# Nanobody variants against a YceI-like protein

The target is a lipid/polyisoprenoid-binding YceI-like domain-containing protein from Bacteroidota.

Target sequence: MKKLTLLLIISLTFFQYGNAQRYLTKNGQISFFSDGPLEKIEAQNNQVNSVLDVKSGDFVYKVLMKSFLFEKALMQEHFNENYVESDQFPNATFVGKITNPEAIDFTKPGTYDAIVEGKLTIHGVTKPVKEQGTFQVSTEAIVGKSVFKIKLADYHISIPGAVTGKIAEEIEIRVDVRLDPLKF

Starting nanobody, numbered sequentially rather than by an antibody scheme: QVQLQESGGGLVQAGGSLRLSCTTSGFTSDATVDSWFRQAPGEEREFVGAILNIISIPDYADSVEGRFTISRDNAKNTFYLQMNSLKTEDTAVYYCARVQDIFLDDGFPGVPDVWGQGTQVTVSS

In silico complex, binder last:
Amino acid sequence: MKKLTLLLIISLTFFQYGNAQRYLTKNGQISFFSDGPLEKIEAQNNQVNSVLDVKSGDFVYKVLMKSFLFEKALMQEHFNENYVESDQFPNATFVGKITNPEAIDFTKPGTYDAIVEGKLTIHGVTKPVKEQGTFQVSTEAIVGKSVFKIKLADYHISIPGAVTGKIAEEIEIRVDVRLDPLKF
Amino acid sequence: QVQLQESGGGLVQAGGSLRLSCTTSGFTSDATVDSWFRQAPGEEREFVGAILNIISIPDYADSVEGRFTISRDNAKNTFYLQMNSLKTEDTAVYYCARVQDIFLDDGFPGVPDVWGQGTQVTVSS
Repeated sequence: MKKLTLLLIISLTFFQYGNAQRYLTKNGQISFFSDGPLEKIEAQNNQVNSVLDVKSGDFVYKVLMKSFLFEKALMQEHFNENYVESDQFPNATFVGKITNPEAIDFTKPGTYDAIVEGKLTIHGVTKPVKEQGTFQVSTEAIVGKSVFKIKLADYHISIPGAVTGKIAEEIEIRVDVRLDPLKF
Repeated sequence: QVQLQESGGGLVQAGGSLRLSCTTSGFTSDATVDSWFRQAPGEEREFVGAILNIISIPDYADSVEGRFTISRDNAKNTFYLQMNSLKTEDTAVYYCARVQDIFLDDGFPGVPDVWGQGTQVTVSS
């Protein structure tokens, strides 16, 4: 009786861990860093939405700007009200595709280098981007990581500190997301 | 509130084809998932396929891949299930369903918020 019950539980568990076509998170991590000569800025967002389709290589990030947390409350207020204008442009988004799919086997555990191309929208401004990252594939999840830089001027973001040289004009973005299977 | 209504069910011979329609009301966003499920007598409701509005390729259950195709016509607020090479095991009540926003769903991800009433598909041998 107990051994038979255990076998049924194991069987259902293995069925749930089959390969999915889509992987999703609602709690991905994105941070950004600016190391200006007079002021350093760092913010972290732990509520990033992302979906990856492993068959097509399509993937999406949707980032609520008001979910970025700053150490200083005044800087967070300025970020939302003056810099990115979060009430008018509540989300940053990335819509893109893996362009080196032959180098990645999502059915085999391992760490794979990825090249991604797509459209990045911040502050209502859309730019094409091509960036590198990694996918760590396991039997339970896919972990995506990337570090890249953007220029504030490219997204029409004007910061008084950047004009005076207080804040850097180029921002480093760090992406770290764990994507879990999306089951219907 | 969003409403979904299936149409196009009926009787068809094995090897034949049938097209189901689901007319939707209410808002559709990039994060909306429109999907098809089916339930045979005495069985649990099973996933057939889904389309996420922002991603270009639909997702299908293994049992129907290559035979069924999901498409959407936004001008008509309708999405479709084209069923080809039908088998007797495809006999079921077919439901269309929607997740309004895959990222804002409070429940288990991918569980539909709204269901249609269902339409019977019967495949005779």

All structures and outcomes here are computed rather than measured, and each comparison reflects how a structure prediction model scores the variant's interface.

Trial 1. Q: What does I102N do in the binder's CDR3 loop? A: It scores far below the starting design, which remains the working design. Ile102 rests against the target's Leu24 and Leu182, while the asparagine variant cannot be placed confidently on the target. A polar amide is probably a poor partner for those two oily side chains.

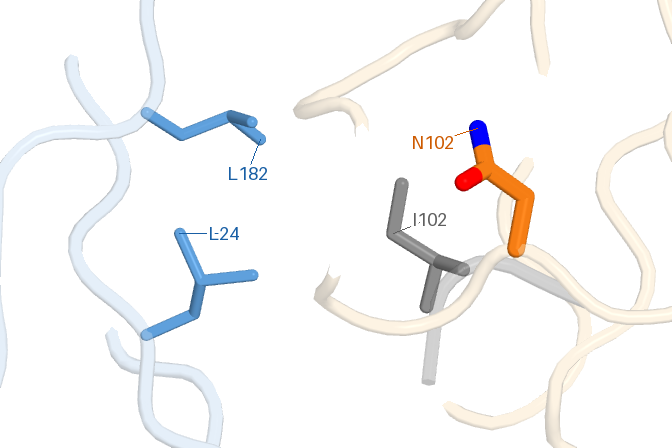
I102N beside target Leu24 and Leu182, with the old side chain in gray, the new one in orange and target residues in blue. The close-ups each come from a single predicted structure, whose polar contacts are dashed; the discussion ignores those that don't recur across predictions.

Trial 2. Q: How do I55Q, I57P and P58F fare together in CDR2? A: The trio scores far below the working design. Ile55 had touched target Arg22, Asp53 and Asp58, Ile57 had met Ser56 and made a backbone hydrogen bond to Arg22, and Pro58 had only grazed the surface. No reliable binding arrangement emerges. Moving a proline could reshape the loop, but no single mutation can be blamed.

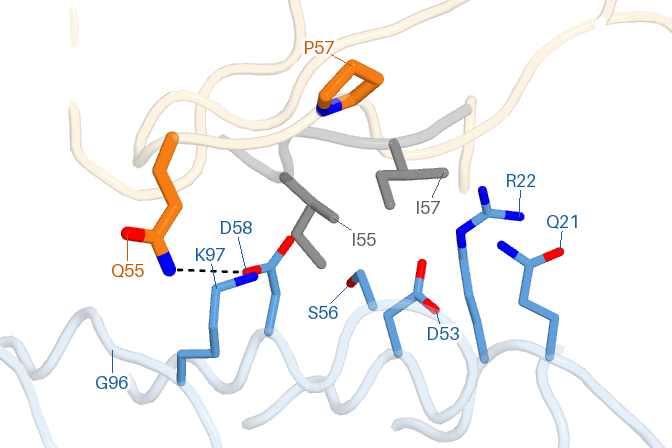
I57P and I55Q, with target residues including Arg22, Asp53, Ser56 and Asp58.

Trial 3. Q: What about I102P with G107F in CDR3? A: This pair scores far below the working design, and its position on the target is uncertain. Gly107 had hardly reached target Lys26, whereas Ile102 had lain against Leu24 and Leu182. Losing that isoleucine may be costly again, though both mutations also restrict the loop's backbone.

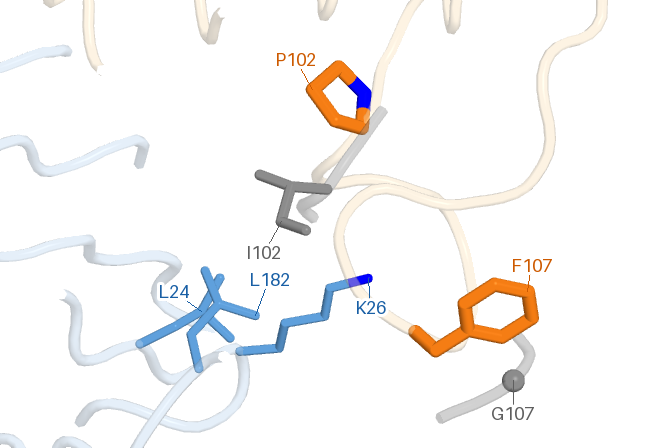
I102P and G107F near target Leu24, Lys26 and Leu182.

Trial 4. Q: What happens with I55L in CDR2 and F108Y in CDR3? A: The variant scores above the working design and replaces it. Leu55 trades target Arg22 and Asp53 for Val51, Phe59 and Val60, plausibly better company for a hydrocarbon side chain, while staying against Asp58. Tyr108 reaches target Lys183, where Phe108 had no consistent partner. Elsewhere, binder Asp30 gains a salt bridge with target Lys62, although framework contacts with target Phe184 and a hydrogen bond to target Asp58 disappear. Either mutation could account for the gain.

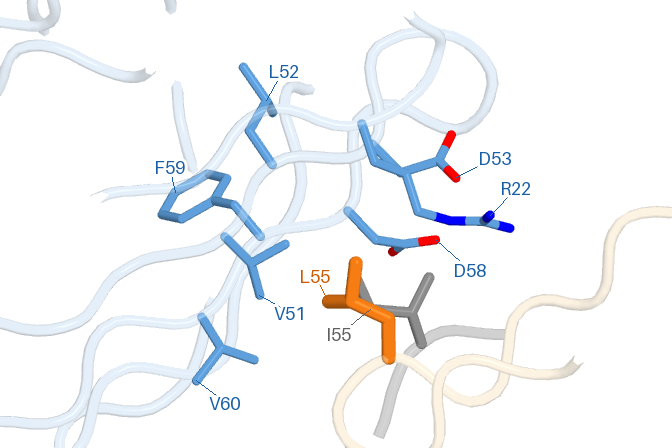
I55L among target residues including Val51, Asp58, Phe59 and Val60.

Trial 5. Q: How does the design respond to P58T in CDR2 plus D105A and G110L in CDR3? A: It scores above the working design, so all three carry forward. Where Gly110 only brushed the target's C-terminal tail, Leu110 nestles against Leu182 and Phe184 and forms a backbone-to-backbone hydrogen bond with Lys183. Ala105 gains a backbone hydrogen bond to target Lys26, while Thr58 loses the one proline was making to Arg22. The closer fit to the tail is an appealing explanation, but G110L is not tested alone.

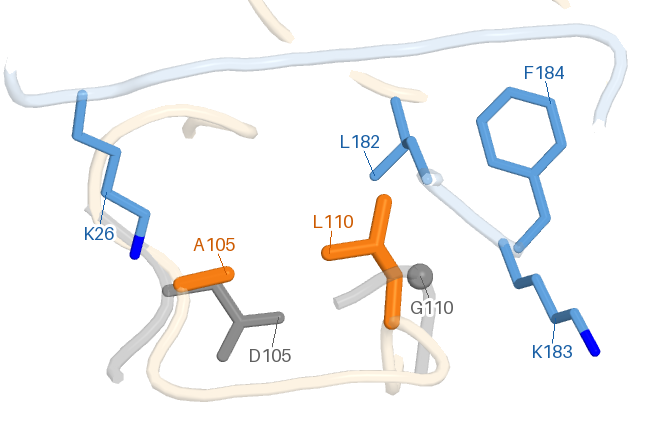
G110L and D105A with target Lys26, Leu182, Lys183 and Phe184.

Trial 6. Q: What comes of F103W and A105Q in CDR3? A: Together they score far below the working design. Trp103 touches the same target residues as phenylalanine (Leu24, Asn49, Ser50 and Val51), and Gln105 keeps the backbone bond to Lys26. Binder Ile102 loses target Val51, perhaps displaced by the larger ring, but other contacts form, so the size of the drop is hard to explain.

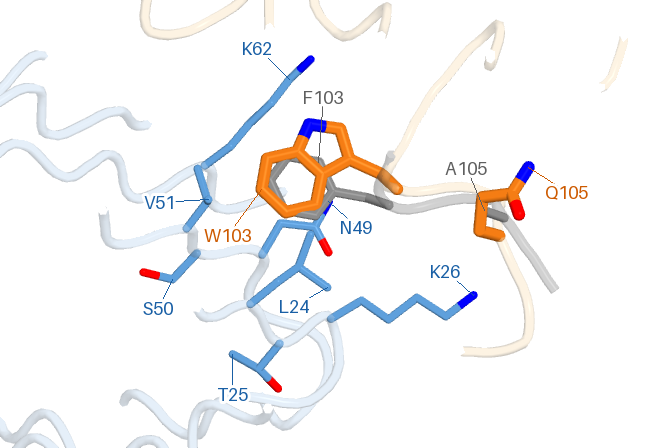
F103W and A105Q with target Leu24, Lys26, Asn49, Ser50 and Val51.

Trial 7. Q: Where does F103Q land? A: It scores far below the working design, with no dependable prediction of how it docks. Phe103 spreads its ring across target Leu24, Asn49, Ser50 and Val51. A flexible, polar glutamine probably cannot replace that broad, flat surface.

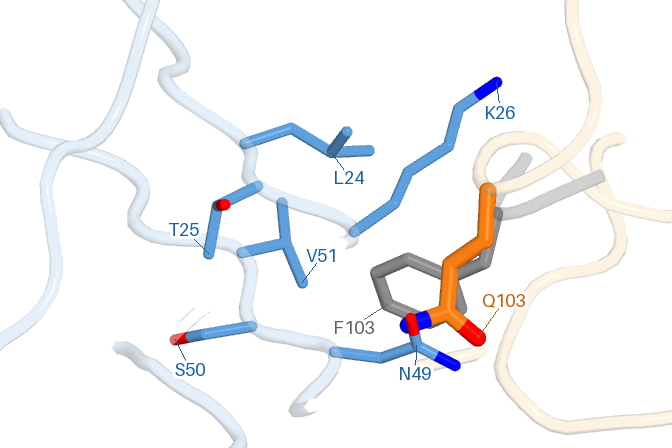
F103Q laid onto the earlier design's pose, beside target Leu24, Asn49, Ser50 and Val51.

Trial 8. Q: What is the effect of D30W in CDR1 with T58D in CDR2? A: The result scores far below the working design. Trp30 gives up the salt bridge with target Lys62 and leans on Val60, Thr93 and Val95. The binder's new Asp58 makes a backbone hydrogen bond to target Arg22, and the nanobody shifts position. The lost charge pair or the shift may outweigh the added packing, though the mutations' effects cannot be separated.

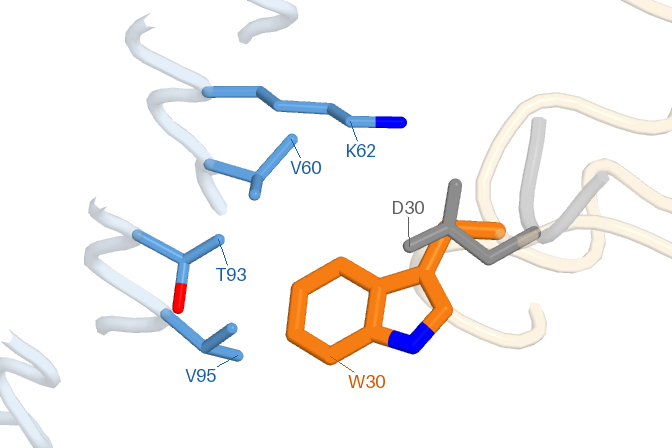
D30W with target Val60, Lys62, Thr93 and Val95.

Trial 9. Q: What if the CDR3 neighbours change together, as I102A and F103M? A: The variant scores far below the working design and has no convincing placement. Ile102 and Phe103 had both pressed on target Leu24 and Val51. Their replacements are still nonpolar, which suggests that this patch needs size and shape as well as hydrophobicity.

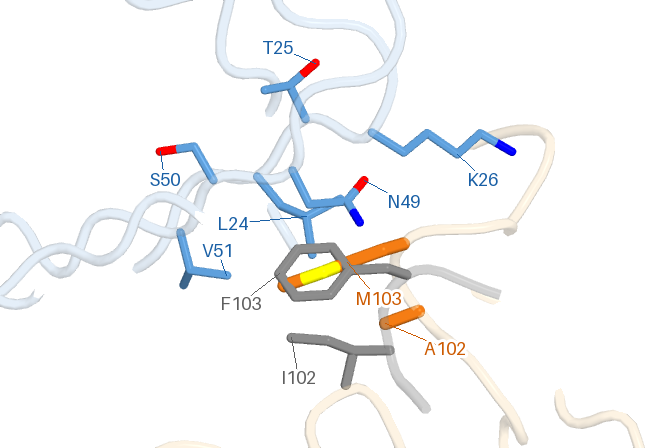
F103M and I102A near target Leu24, Asn49, Ser50 and Val51.

Trial 10. Q: How do Y108K and L110V play out in CDR3? A: They score about level with the working design and are not kept. Lys108 loses tyrosine's contact with target Leu182 and only skims Lys183. Val110 retains the backbone bond to Lys183 and the contact with Phe184, which may be enough to hold the target's tail. A new salt bridge between binder Asp106 and target Lys26 could also offset the losses.

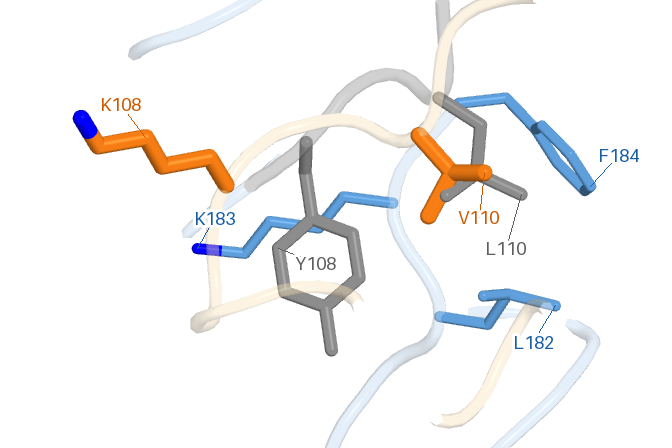
L110V and Y108K by target Leu182, Lys183 and Phe184, with the old binder laid onto the new pose.

Trial 11. Q: And Y108E alone? A: It scores much the same as the working design, so tyrosine stays. Glu108 lets go of target Leu182 and makes only glancing contact with Pro181 and Lys183. With either charge tolerated, side chain 108 seems to contribute little in this version of the loop.

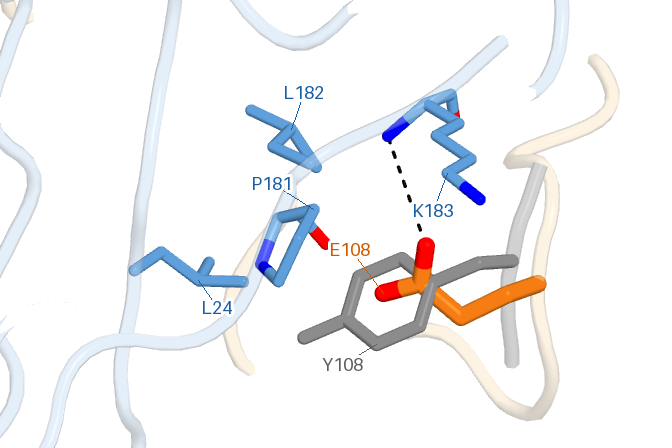
Y108E by target Leu24, Pro181, Leu182 and Lys183, with the old binder laid onto the new pose.

Trial 12. Q: What do L55K and I57Q do in CDR2? A: They score far below the working design, leaving the complex's geometry in doubt. Leu55 had sat against target Val51, Asp58 and Phe59, and Ile57 against Asp53. Those aspartates might seem inviting for lysine, but burying a charge beside the nonpolar residues is probably costly. The glutamine may share responsibility.

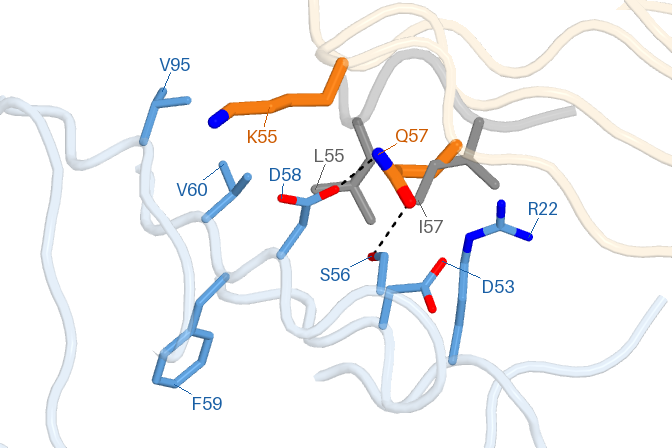
I57Q and L55K with target residues including Asp53, Asp58, Phe59 and Val60.

Trial 13. Q: How does I57Y compare? A: It scores below the working design. Tyr57 keeps isoleucine's contact with target Asp53 and adds packing and hydrogen bonds to the target's Ser56 and Asp58, so the contacts do not explain the decline. One possibility is that the new bonds merely replace equally good ones to water.

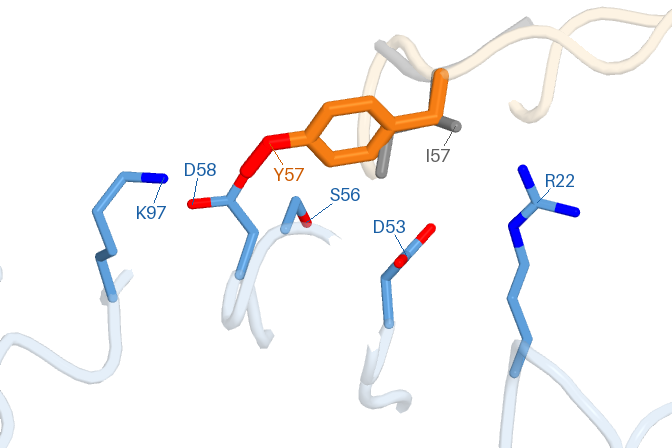
I57Y beside target Asp53, Ser56 and Asp58.

Trial 14. Q: What does F103W do by itself? A: The single mutant scores below the working design. Tryptophan again covers target Leu24, Asn49, Ser50 and Val51, and binder Ile102 again loses Val51, consistent with the bigger ring crowding its neighbour. The drop is smaller than in trial 6, suggesting that A105Q added a cost there.

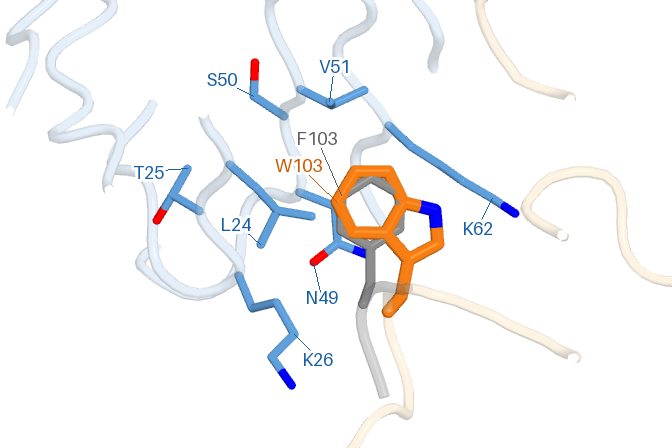
F103W against target Leu24, Asn49, Ser50 and Val51.

Trial 15. Q: What follows from I54W and D59I in CDR2? A: The pair scores far below the working design, and the model finds no trustworthy fit. Ile54 had contacted target Val60, and Asp59 had formed a salt bridge with target Arg22. Tryptophan may be too bulky for the first site, and isoleucine cannot supply the charge at the second. Either could drive the loss.

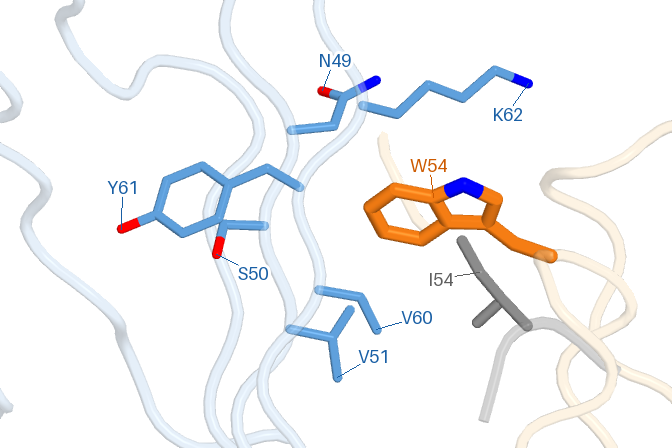
I54W near target Val51, Val60, Tyr61 and Lys62.

Trial 16. Q: What about P109H in CDR3? A: It scores above the working design and is carried forward. His109 keeps proline's contact with target Lys183 but loses Phe184, so the benefit seems to arise nearby. Binder Gly107 gains a backbone hydrogen bond to target Lys26, and Tyr108 leaves Leu182 to lie against Thr25 and hydrogen-bond to the Lys26 backbone. Removing proline's rigid ring may let the loop settle differently.

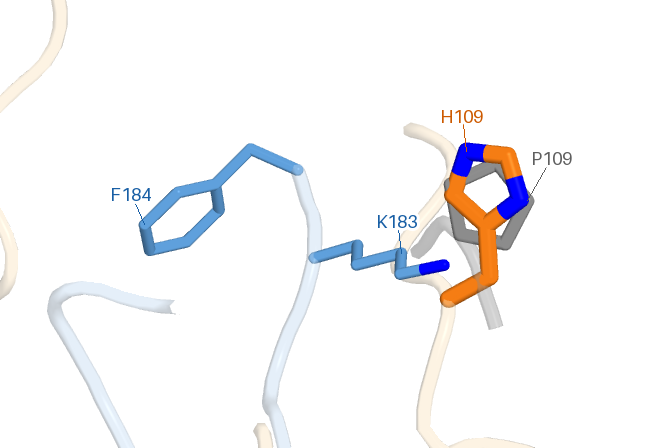
P109H with target Lys183 and Phe184.

Trial 17. Q: How does L52D fare in CDR2? A: It scores far below the working design. Leu52 only lightly touched target Arg22 and Val51, whereas Asp52 forms a salt bridge with Arg22. Binder Ile57 also gains contacts with that arginine, but Ile102 loses target Val51. Stripping water from a charge at the edge of the hydrophobic patch may cost more than the salt bridge returns.

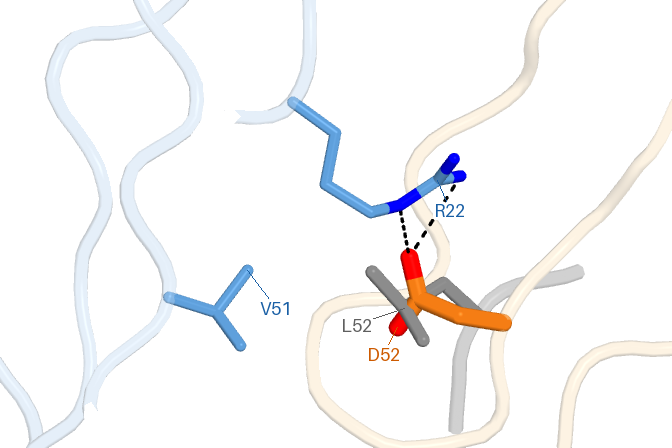
L52D beside target Arg22 and Val51.

Trial 18. Q: What happens with T58E in CDR2 and I102E in CDR3? A: The combination scores far below the working design and cannot be positioned with confidence. Thr58 had scarcely met target Arg22, while Ile102 had been seated on Leu24 and Val51. A charge on that nonpolar surface is the likelier problem, in keeping with the other replacements at 102, though it is not isolated here.

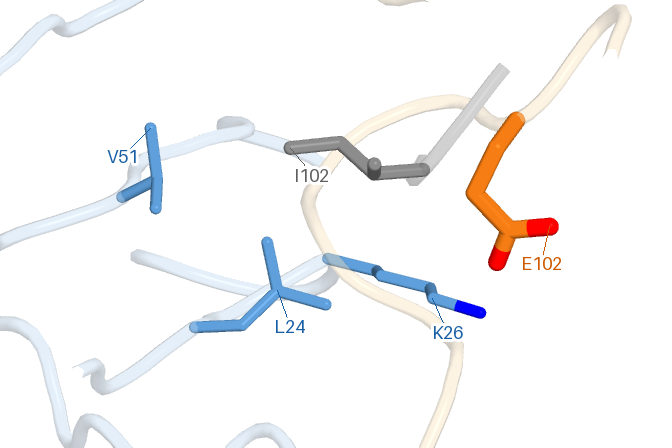
I102E laid onto the earlier design's pose, near target Leu24, Lys26 and Val51.

The best design overall carries I55L, P58T, D105A, F108Y, P109H and G110L, from trials 4, 5 and 16. It scores far above the starting design, and its interface is predicted with confidence.

Final sequence: QVQLQESGGGLVQAGGSLRLSCTTSGFTSDATVDSWFRQAPGEEREFVGAILNILSITDYADSVEGRFTISRDNAKNTFYLQMNSLKTEDTAVYYCARVQDIFLADGYHLVPDVWGQGTQVTVSS

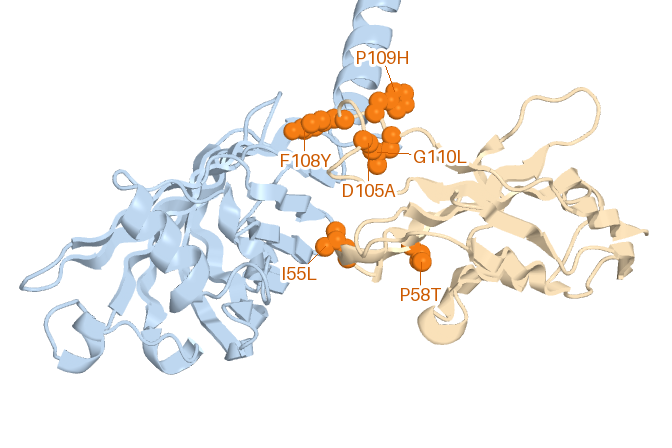
The whole final complex, with the target in pale blue, the binder in pale orange and side chains that differ from the start as orange spheres.

The predictions favor a binder that covers the target's strand surface with well-fitted hydrophobic side chains. In CDR3, that means isoleucine at 102 and phenylalanine at 103 over target Leu24 and Val51, since every variant that changes either scores lower. In CDR2, the favored set is aliphatic: Ile54 on target Val60, Leu55 on Val51, Phe59 and Val60, and Ile57 beside Asp53.

Around this core, the best model pairs binder Asp30 with target Lys62 and binder Asp59 with target Arg22, though neither aspartate is tested alone. CDR3 holds target Lys26 and Lys183 through backbone hydrogen bonds, with leucine or valine at 110 against target Phe184. Histidine is preferred to proline at 109. Position 108 accepts either charge before that change, but its tyrosine is more engaged afterward, so the tolerance may not persist.

The predictions argue against polar replacements at 102 or 103, larger rings at 57 or 103, and aspartate at 52. They also caution against chasing contacts for their own sake: on this target, a variant can gain hydrogen bonds or a salt bridge and still have weaker predicted binding.